Q: The target is UPF0235 protein CMI59_09585 from Parvibaculum.

Target sequence: MRPPLPGDLPVRRAPDGVLVALKVTPKSGANRIEGLVGDGDGTRLRLRVTAAPEKGKANEAVMKLVAKAWGLPKSSLSIASGETAPLKMLLVRGDSAVLEEDIAAYIRGLS

Starting binder: QSEKIEKQLEKMNKEAIEEMRKKDPKAADEYEKMMNKFAKKHTGFFKQNRKMREFYEEWKRKAQ

Predicted structure:
Amino acid sequence: MRPPLPGDLPVRRAPDGVLVALKVTPKSGANRIEGLVGDGDGTRLRLRVTAAPEKGKANEAVMKLVAKAWGLPKSSLSIASGETAPLKMLLVRGDSAVLEEDIAAYIRGLS
Amino acid sequence: QSEKIEKQLEKMNKEAIEEMRKKDPKAADEYEKMMNKFAKKHTGFFKQNRKMREFYEEWKRKAQ
């Protein structure tokens, strides 16, 4: 039996889309969206990118990876916070209710 | 990574395909053809999921 996703998904509505809480590991062996991780503070979507963290390279790799996986224009994505940190907030522009549902469906399929 | 996305979608669609195959094998074949076509085009998750759900919901509506 598969329980429904918890109410603490790493997604929050914003005026112009949604914010997705990420945990990004740079200099990894692959570009990969892995799944949910938590540490008692909250839930984040774990990503690994091969790019180095310096000069925004990891951020560009993150946005490219997500855009390709979800089928979104890269221009609809931006790093809203954590530009230089592994804990980042990704802004995804669009209809927030539609995006929240799409992201929930994606995450459900990761497990 | 694209192989993982394909496996992810297959897992999520399994229940729909099983239901359709029992009641309407031709609809199930069409559903699988759509799924395979999206995989070959490397269609992103959001568009593919929306299209597959639209097909399934329309099929269910017609089957009542």

A: All structures and binding outcomes here are computed predictions, not measurements.

Q: The first variant changes the binder's K to E at position 11 and R to Y at position 50. K11 hydrogen-bonds to the target's S111 backbone, and R50 forms a salt bridge with its D102. What happens?

A: Computed binding goes down sharply, and no reliable pose emerges. Losing either polar link could be responsible. The starting design remains the current lead.

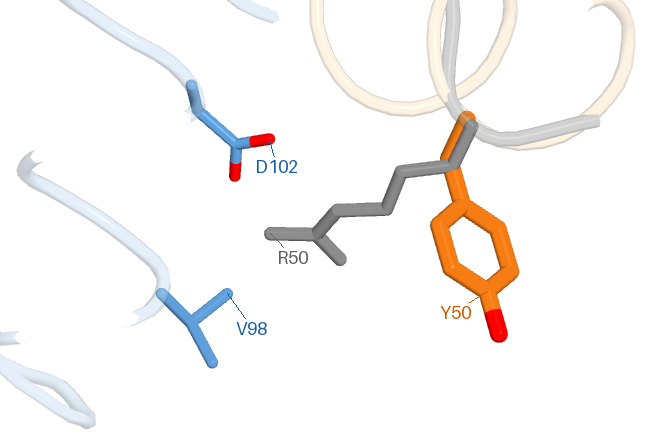
R to Y at position 50, laid onto the earlier pose near target V98 and D102, with the old side chain gray, the new one orange and target residues blue. Each close-up shows one of several predicted models, with close polar atoms joined by dashes; the discussion ignores those that don't recur across predictions.

Q: What about K to E at position 47, in the binder's third helix? K47 has no stable contact with the target.

A: The variant underperforms in silico and is dropped. Its placement is uncertain, and the contacts don't explain the loss.

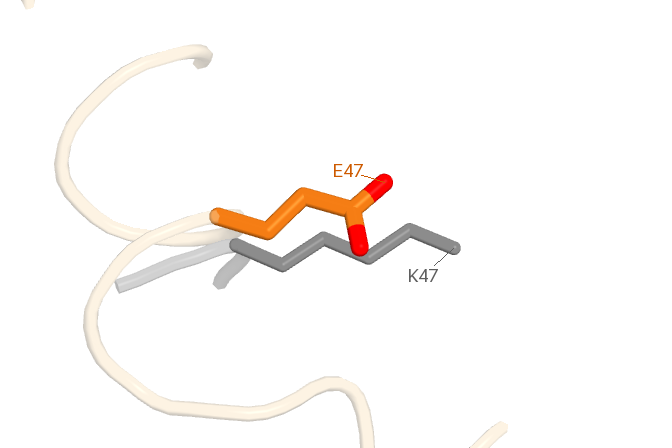
K to E at position 47, with no target residue near enough to draw.

Q: And R to L at position 50 alone, replacing the salt bridge partner of target D102?

A: That is predicted to be very harmful, with no dependable pose. Leucine cannot pair with a carboxylate, so the starting design, which stays, seems to rely on that bridge.

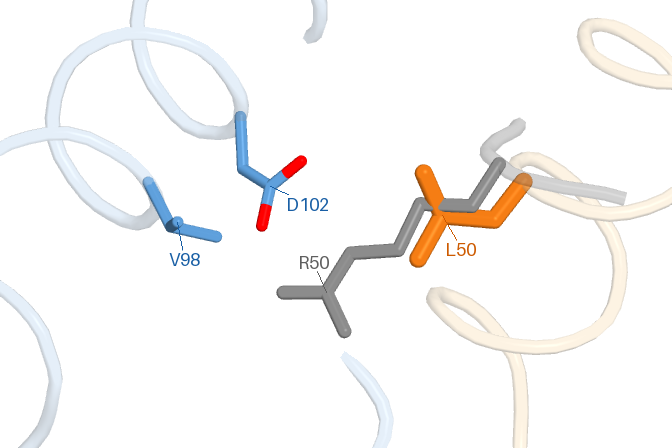
R to L at position 50, laid onto the earlier pose near target V98 and D102.

Q: Next is F to I at position 46, also in the third helix. F46 makes a backbone hydrogen bond with target W70 and rests against W70, L72, L99, D102 and I103.

A: This is a far better predicted binder and becomes the current lead. I46 keeps the backbone bond and the packing with W70, L72 and D102. The pose shifts: binder I5 now meets target Y106, G109 and L110, while Q8 loses Y106 and K11 loses S111. The smaller, branched side chain probably fits this mostly hydrophobic patch better, letting the first helix resettle.

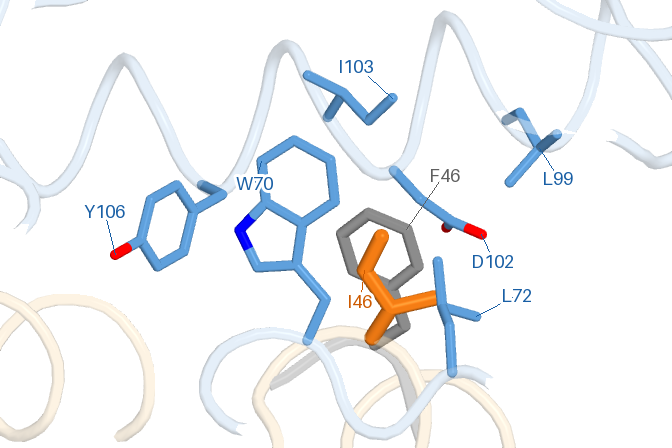
F to I at position 46, among target W70, L72, L99, D102, I103 and Y106.

Q: In the first helix, take I to A at position 5 with M to I at position 12. I5 lies against target Y106, G109 and L110, and M12 against A105.

A: Computed binding goes down, so neither is kept. A5 reaches only Y106, and I12 has no lasting contact. Both shorter side chains give up hydrophobic packing, and either may account for the decline.

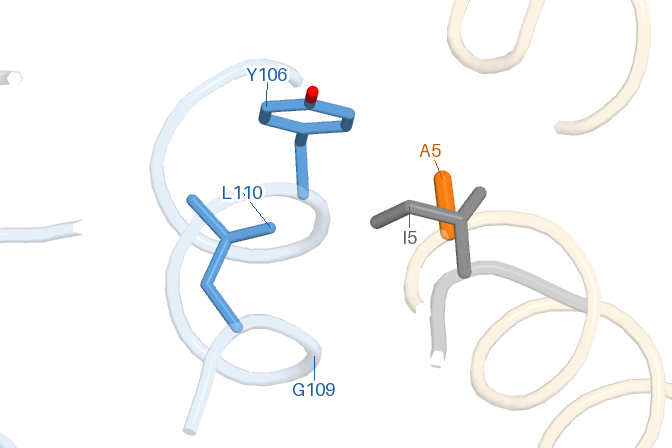
I to A at position 5, beside target Y106, G109 and L110.

Q: How does G to L at position 44 fare? This loop glycine only grazes target K68, A69, W70 and G71.

A: It underperforms badly in silico, without a trustworthy pose, and is discarded. Leucine may crowd this close approach, or the loop may need a backbone shape that glycine adopts more easily.

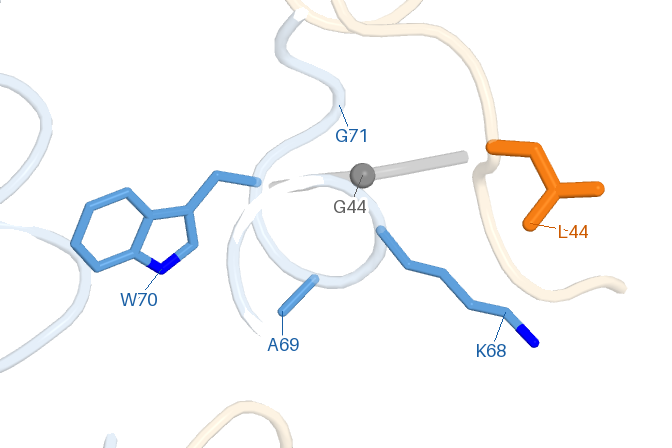
G to L at position 44, laid onto the earlier pose by target K68, A69, W70 and G71.

Q: Suppose I goes to V at both positions 5 and 46. I5 touches target Y106, G109 and L110; I46 touches W70, L72 and D102.

A: The result is a poorer predicted binder and is set aside. V46 keeps the same partners, but V5 loses G109. Binder N49 gains a hydrogen bond to D102, while Q8 loses its bond to the A105 backbone. Valine may fill either site less completely.

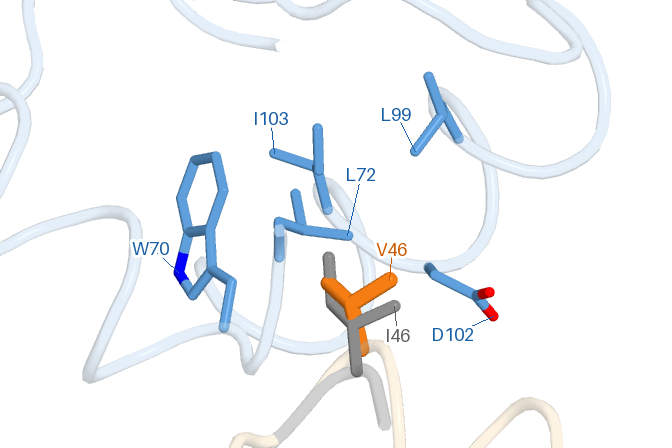
I to V at position 46, among target W70, L72, L99, D102 and I103.

Q: What of Q to D at position 1 and N to K at position 36? Q1 brushes target R32, I33, E34 and L110, and N36, in the second helix, has no regular partner.

A: The pair is predicted to be harmless but no help, so the current lead stands. D1 just skims R32 and I33, and K36 stays out of contact. Both positions seem peripheral.

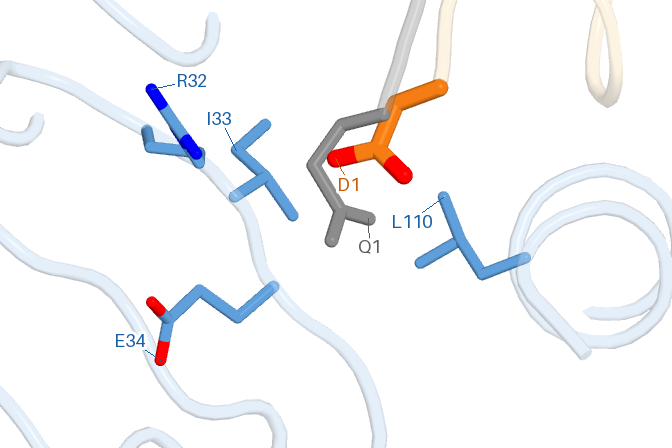
Q to D at position 1, near target R32, I33, E34 and L110.

Q: Now Q to Y at position 1, at that same light contact, with F to N at position 45. F45 opens the third helix, making a backbone hydrogen bond to target A69 and packing against A105 and Y106.

A: Computed binding goes down steeply, no clear pose remains, and the variant is dropped. A small polar asparagine would poorly replace the ring's packing, though Y1 may contribute too.

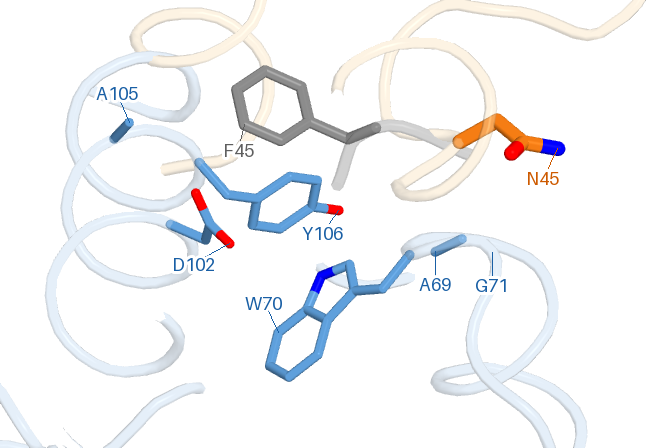
F to N at position 45, laid onto the earlier pose near target A69, W70, A105 and Y106.

Q: And F to M at position 45 with R to H at position 53? F45 sits on target A105 and Y106, and in the current lead R53 forms a salt bridge with D102.

A: Together they are predicted to be very harmful and are not kept. The binder finds no convincing position. Methionine lacks the flat ring, and histidine is shorter than arginine and mostly uncharged, so either could matter.

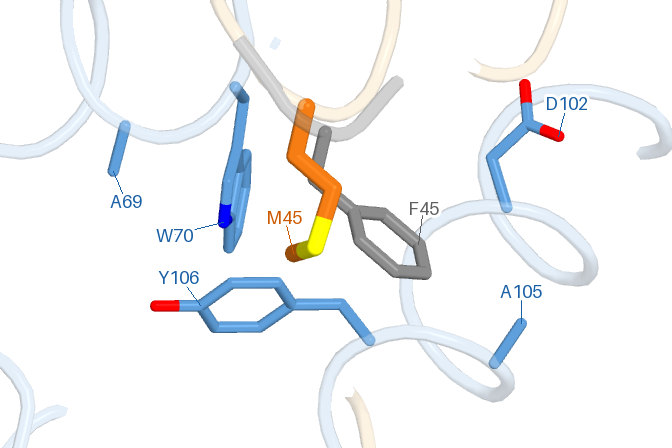
F to M at position 45, laid onto the earlier pose near target A69, D102, A105 and Y106.

Q: The same residues, with the same contacts, now change differently: F to Y at position 45 and R to Y at position 53.

A: This is a much poorer predicted binder, with an unresolved pose, and is dropped. Y45 keeps the ring but adds a hydroxyl that may be awkward to bury, while Y53 cannot form the salt bridge. Their effects can't be separated.

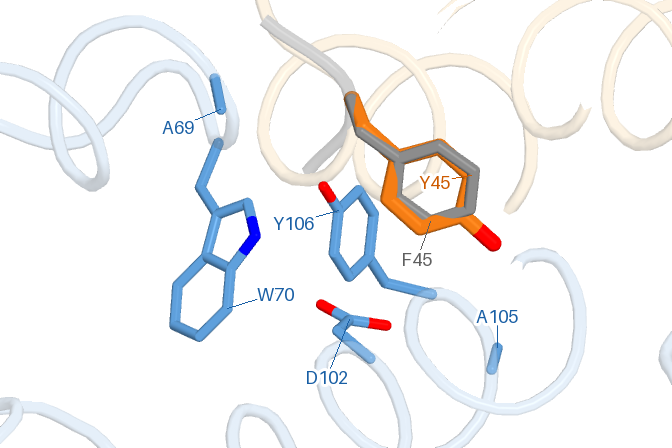
F to Y at position 45, near target A69, W70, D102, A105 and Y106.

Q: What does N to M at position 49 do? N49, in the third helix, only just reaches target D102.

A: Computed binding is about level, and the current lead stays. M49 lightly meets D102 and A105. Binder K4 gains a backbone partner in S111 and Q8 meets R108, but I5 loses Y106 and L110, so gains and losses may cancel.

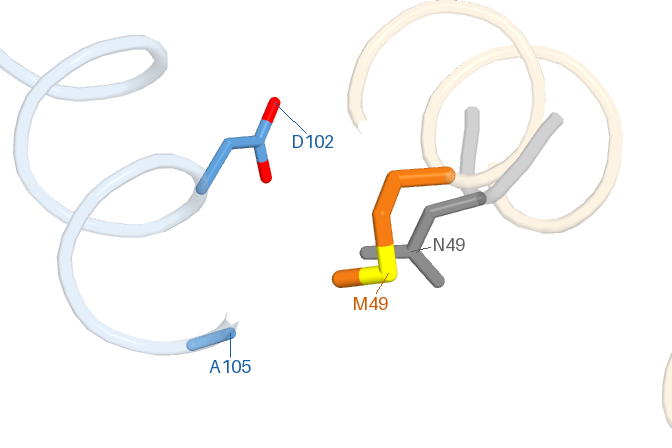
N to M at position 49, beside target D102 and A105.

Q: How about R to E at position 50, where the arginine still pairs with target D102?

A: The variant underperforms severely in silico, has no credible pose and is discarded. Besides removing the bridge, glutamate puts a negative charge near D102, which probably repels it.

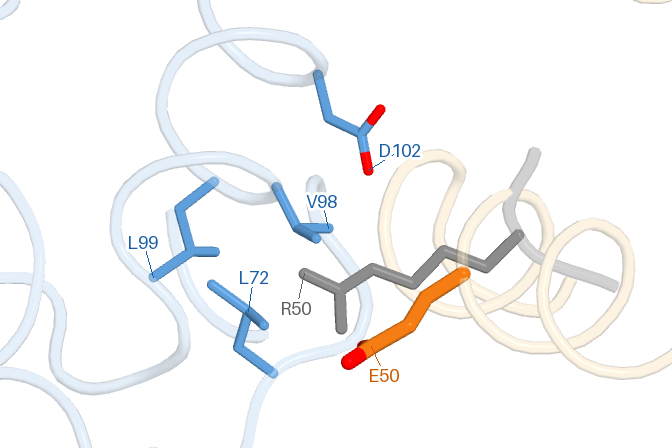
R to E at position 50, near target L72, V98, L99 and D102.

Q: Consider Q to E at position 8 with I to F at position 46. Q8, in the first helix, hydrogen-bonds to the target's A105 backbone and touches G109. I46 sits against W70, L72 and D102.

A: Computed binding goes down a long way, the pose is uncertain, and neither is kept. F46 undoes the earlier helpful substitution, which makes it a likely cause, though E8 may add to the loss.

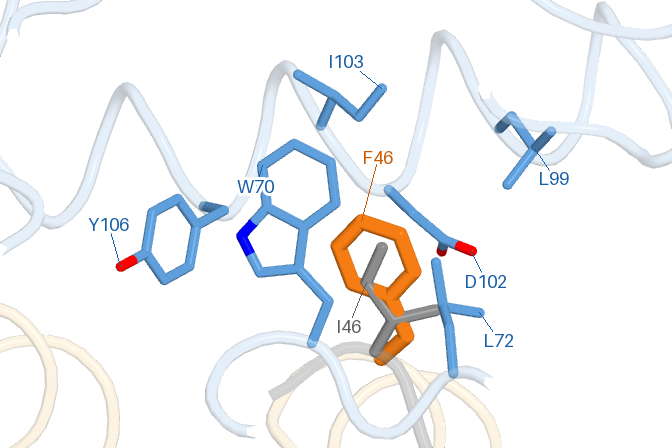
I to F at position 46, among target W70, L72, L99, D102, I103 and Y106.

Q: Next come I to A at position 5 and Q to H at position 48. I5 covers target Y106, G109 and L110, while Q48 makes no consistent contact.

A: The combination is predicted to be harmful and is left behind. A5 loses L110, H48 finds no partner, and Q8 loses its bond to A105. Binder Q1 and S2 gain hydrogen bonds to R32 and Y106, and I46 reaches I103, apparently without compensating. Position 5 again seems to need bulk, though it never changes alone.

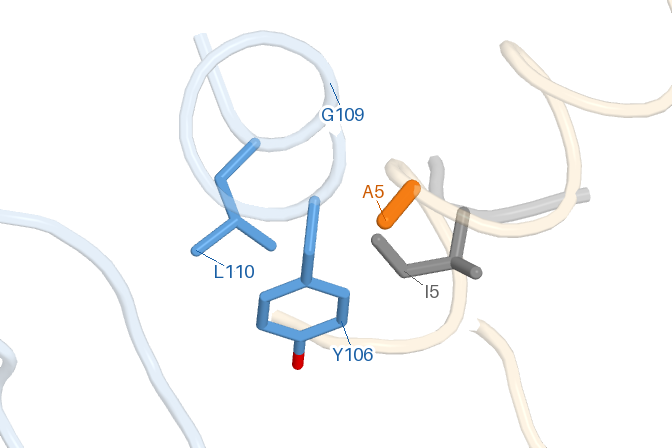
I to A at position 5, next to target Y106, G109 and L110.

Q: What about Q to E at position 8, the residue bonded to the target's A105 backbone, with K to E at position 26, a second-helix residue without a steady partner?

A: It is a poorer predicted binder, so the current lead holds. E8 still touches G109 but loses the hydrogen bond, and E26 makes no contact. Glutamine can donate a hydrogen to a backbone carbonyl and charged glutamate cannot, a plausible cause, although E26 isn't ruled out.

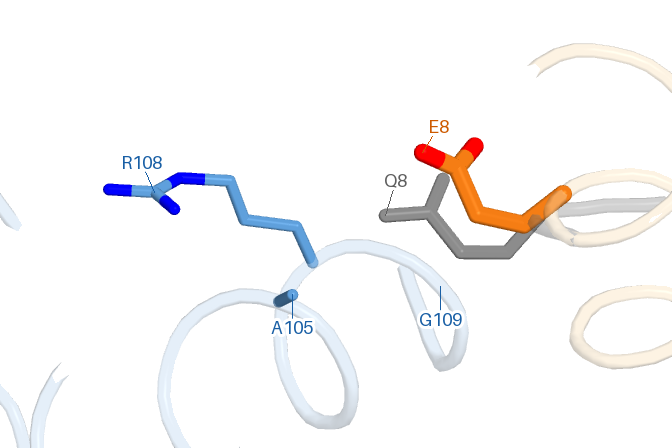
Q to E at position 8, near target A105, R108 and G109.

Q: Take T to I at position 43 with R to L at position 50. T43, in the loop before the third helix, has no stable contact, and R50 bridges to target D102.

A: This variant outperforms in silico and becomes the current lead. I43 grazes G71, and L50 has no lasting contact. Binder I46 now reaches L99, and N49 hydrogen-bonds to D102. L50 was very harmful in the starting design, but here N49 and R53 may satisfy D102 without R50. The benefit can't be assigned to either substitution alone.

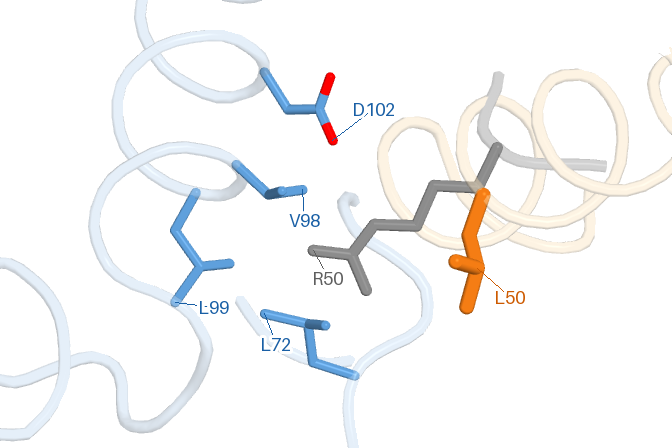
R to L at position 50, near target L72, V98, L99 and D102.

Q: And F to H at position 45 by itself? F45 still bonds to the target's A69 backbone and lies on A105 and Y106.

A: Computed binding goes down drastically, with no reliable pose, so F45 stays. This isolates the position and suggests that a smaller, polar ring cannot replace phenylalanine's hydrophobic packing.

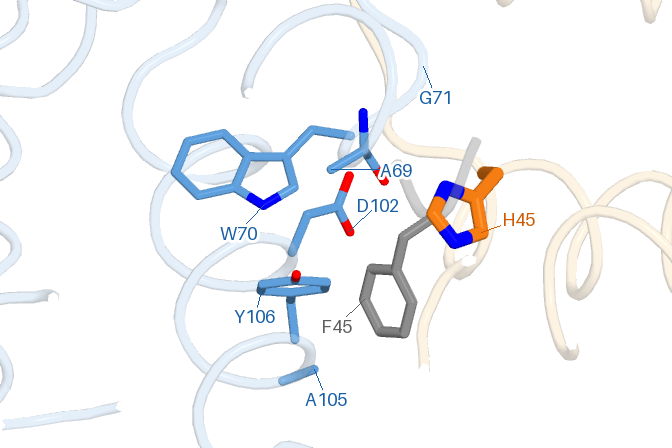
F to H at position 45, near target A69, W70, G71, D102, A105 and Y106.

Q: What happens with Q to Y at position 8? Q8 hydrogen-bonds to the target's A105 backbone and packs against A105 and G109.

A: The substitution is predicted to be harmful and is dropped. Y8 lies against A105, R108 and G109 but lacks the hydrogen bond. As with glutamate, losing that bond probably matters, and extra packing doesn't make up for it.

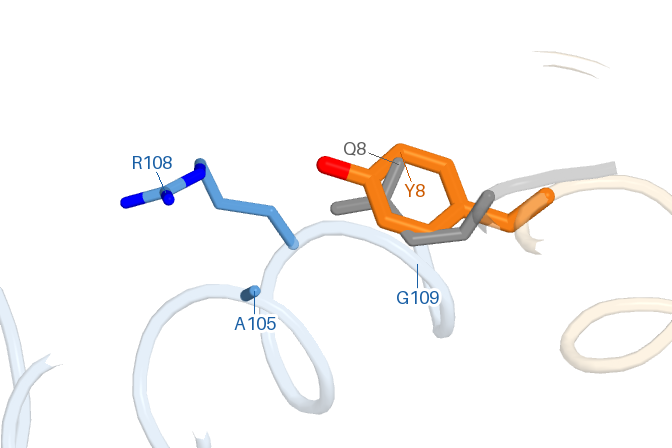
Q to Y at position 8, beside target A105, R108 and G109.

Q: Which design is best overall?

A: The one with T to I at position 43, F to I at position 46 and R to L at position 50. It is a far better predicted binder than the start, with a confidently modelled interface.

Final binder: QSEKIEKQLEKMNKEAIEEMRKKDPKAADEYEKMMNKFAKKHIGFIKQNLKMREFYEEWKRKAQ

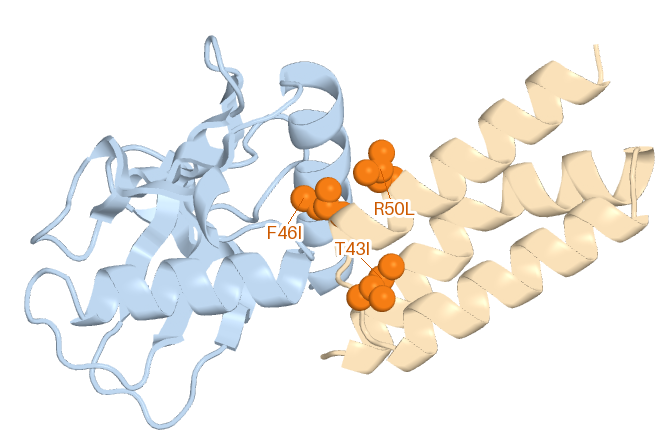
The whole final complex, target pale blue and binder pale orange, with side chains that differ from the start as orange spheres.

Q: What does this target want from a binder?

A: The predictions favor a closely fitted hydrophobic anchor. Binder F45 packs against target A105 and Y106, and I46 against W70, L72, L99, D102 and I103, while backbone hydrogen bonds tie binder residues 45 to 47 to target A69 and W70. Phenylalanine is preferred at 45, isoleucine at 46 and glycine just before them at 44.

On the first helix, they favor a sizeable hydrophobic residue such as isoleucine at 5, against target Y106, G109 and L110, and glutamine at 8, bonding to the A105 backbone. M12 adds packing on A105. Target D102 appears to need polar or positive partners, here binder N49 and R53; leucine at 50 succeeds only alongside I43 and I46.

The predictions argue against bulk at 44, polar replacements at 45, phenylalanine at 46 and glutamate at 47 or 50. Shrinking position 5 also looks unfavorable, though that evidence comes only from paired substitutions.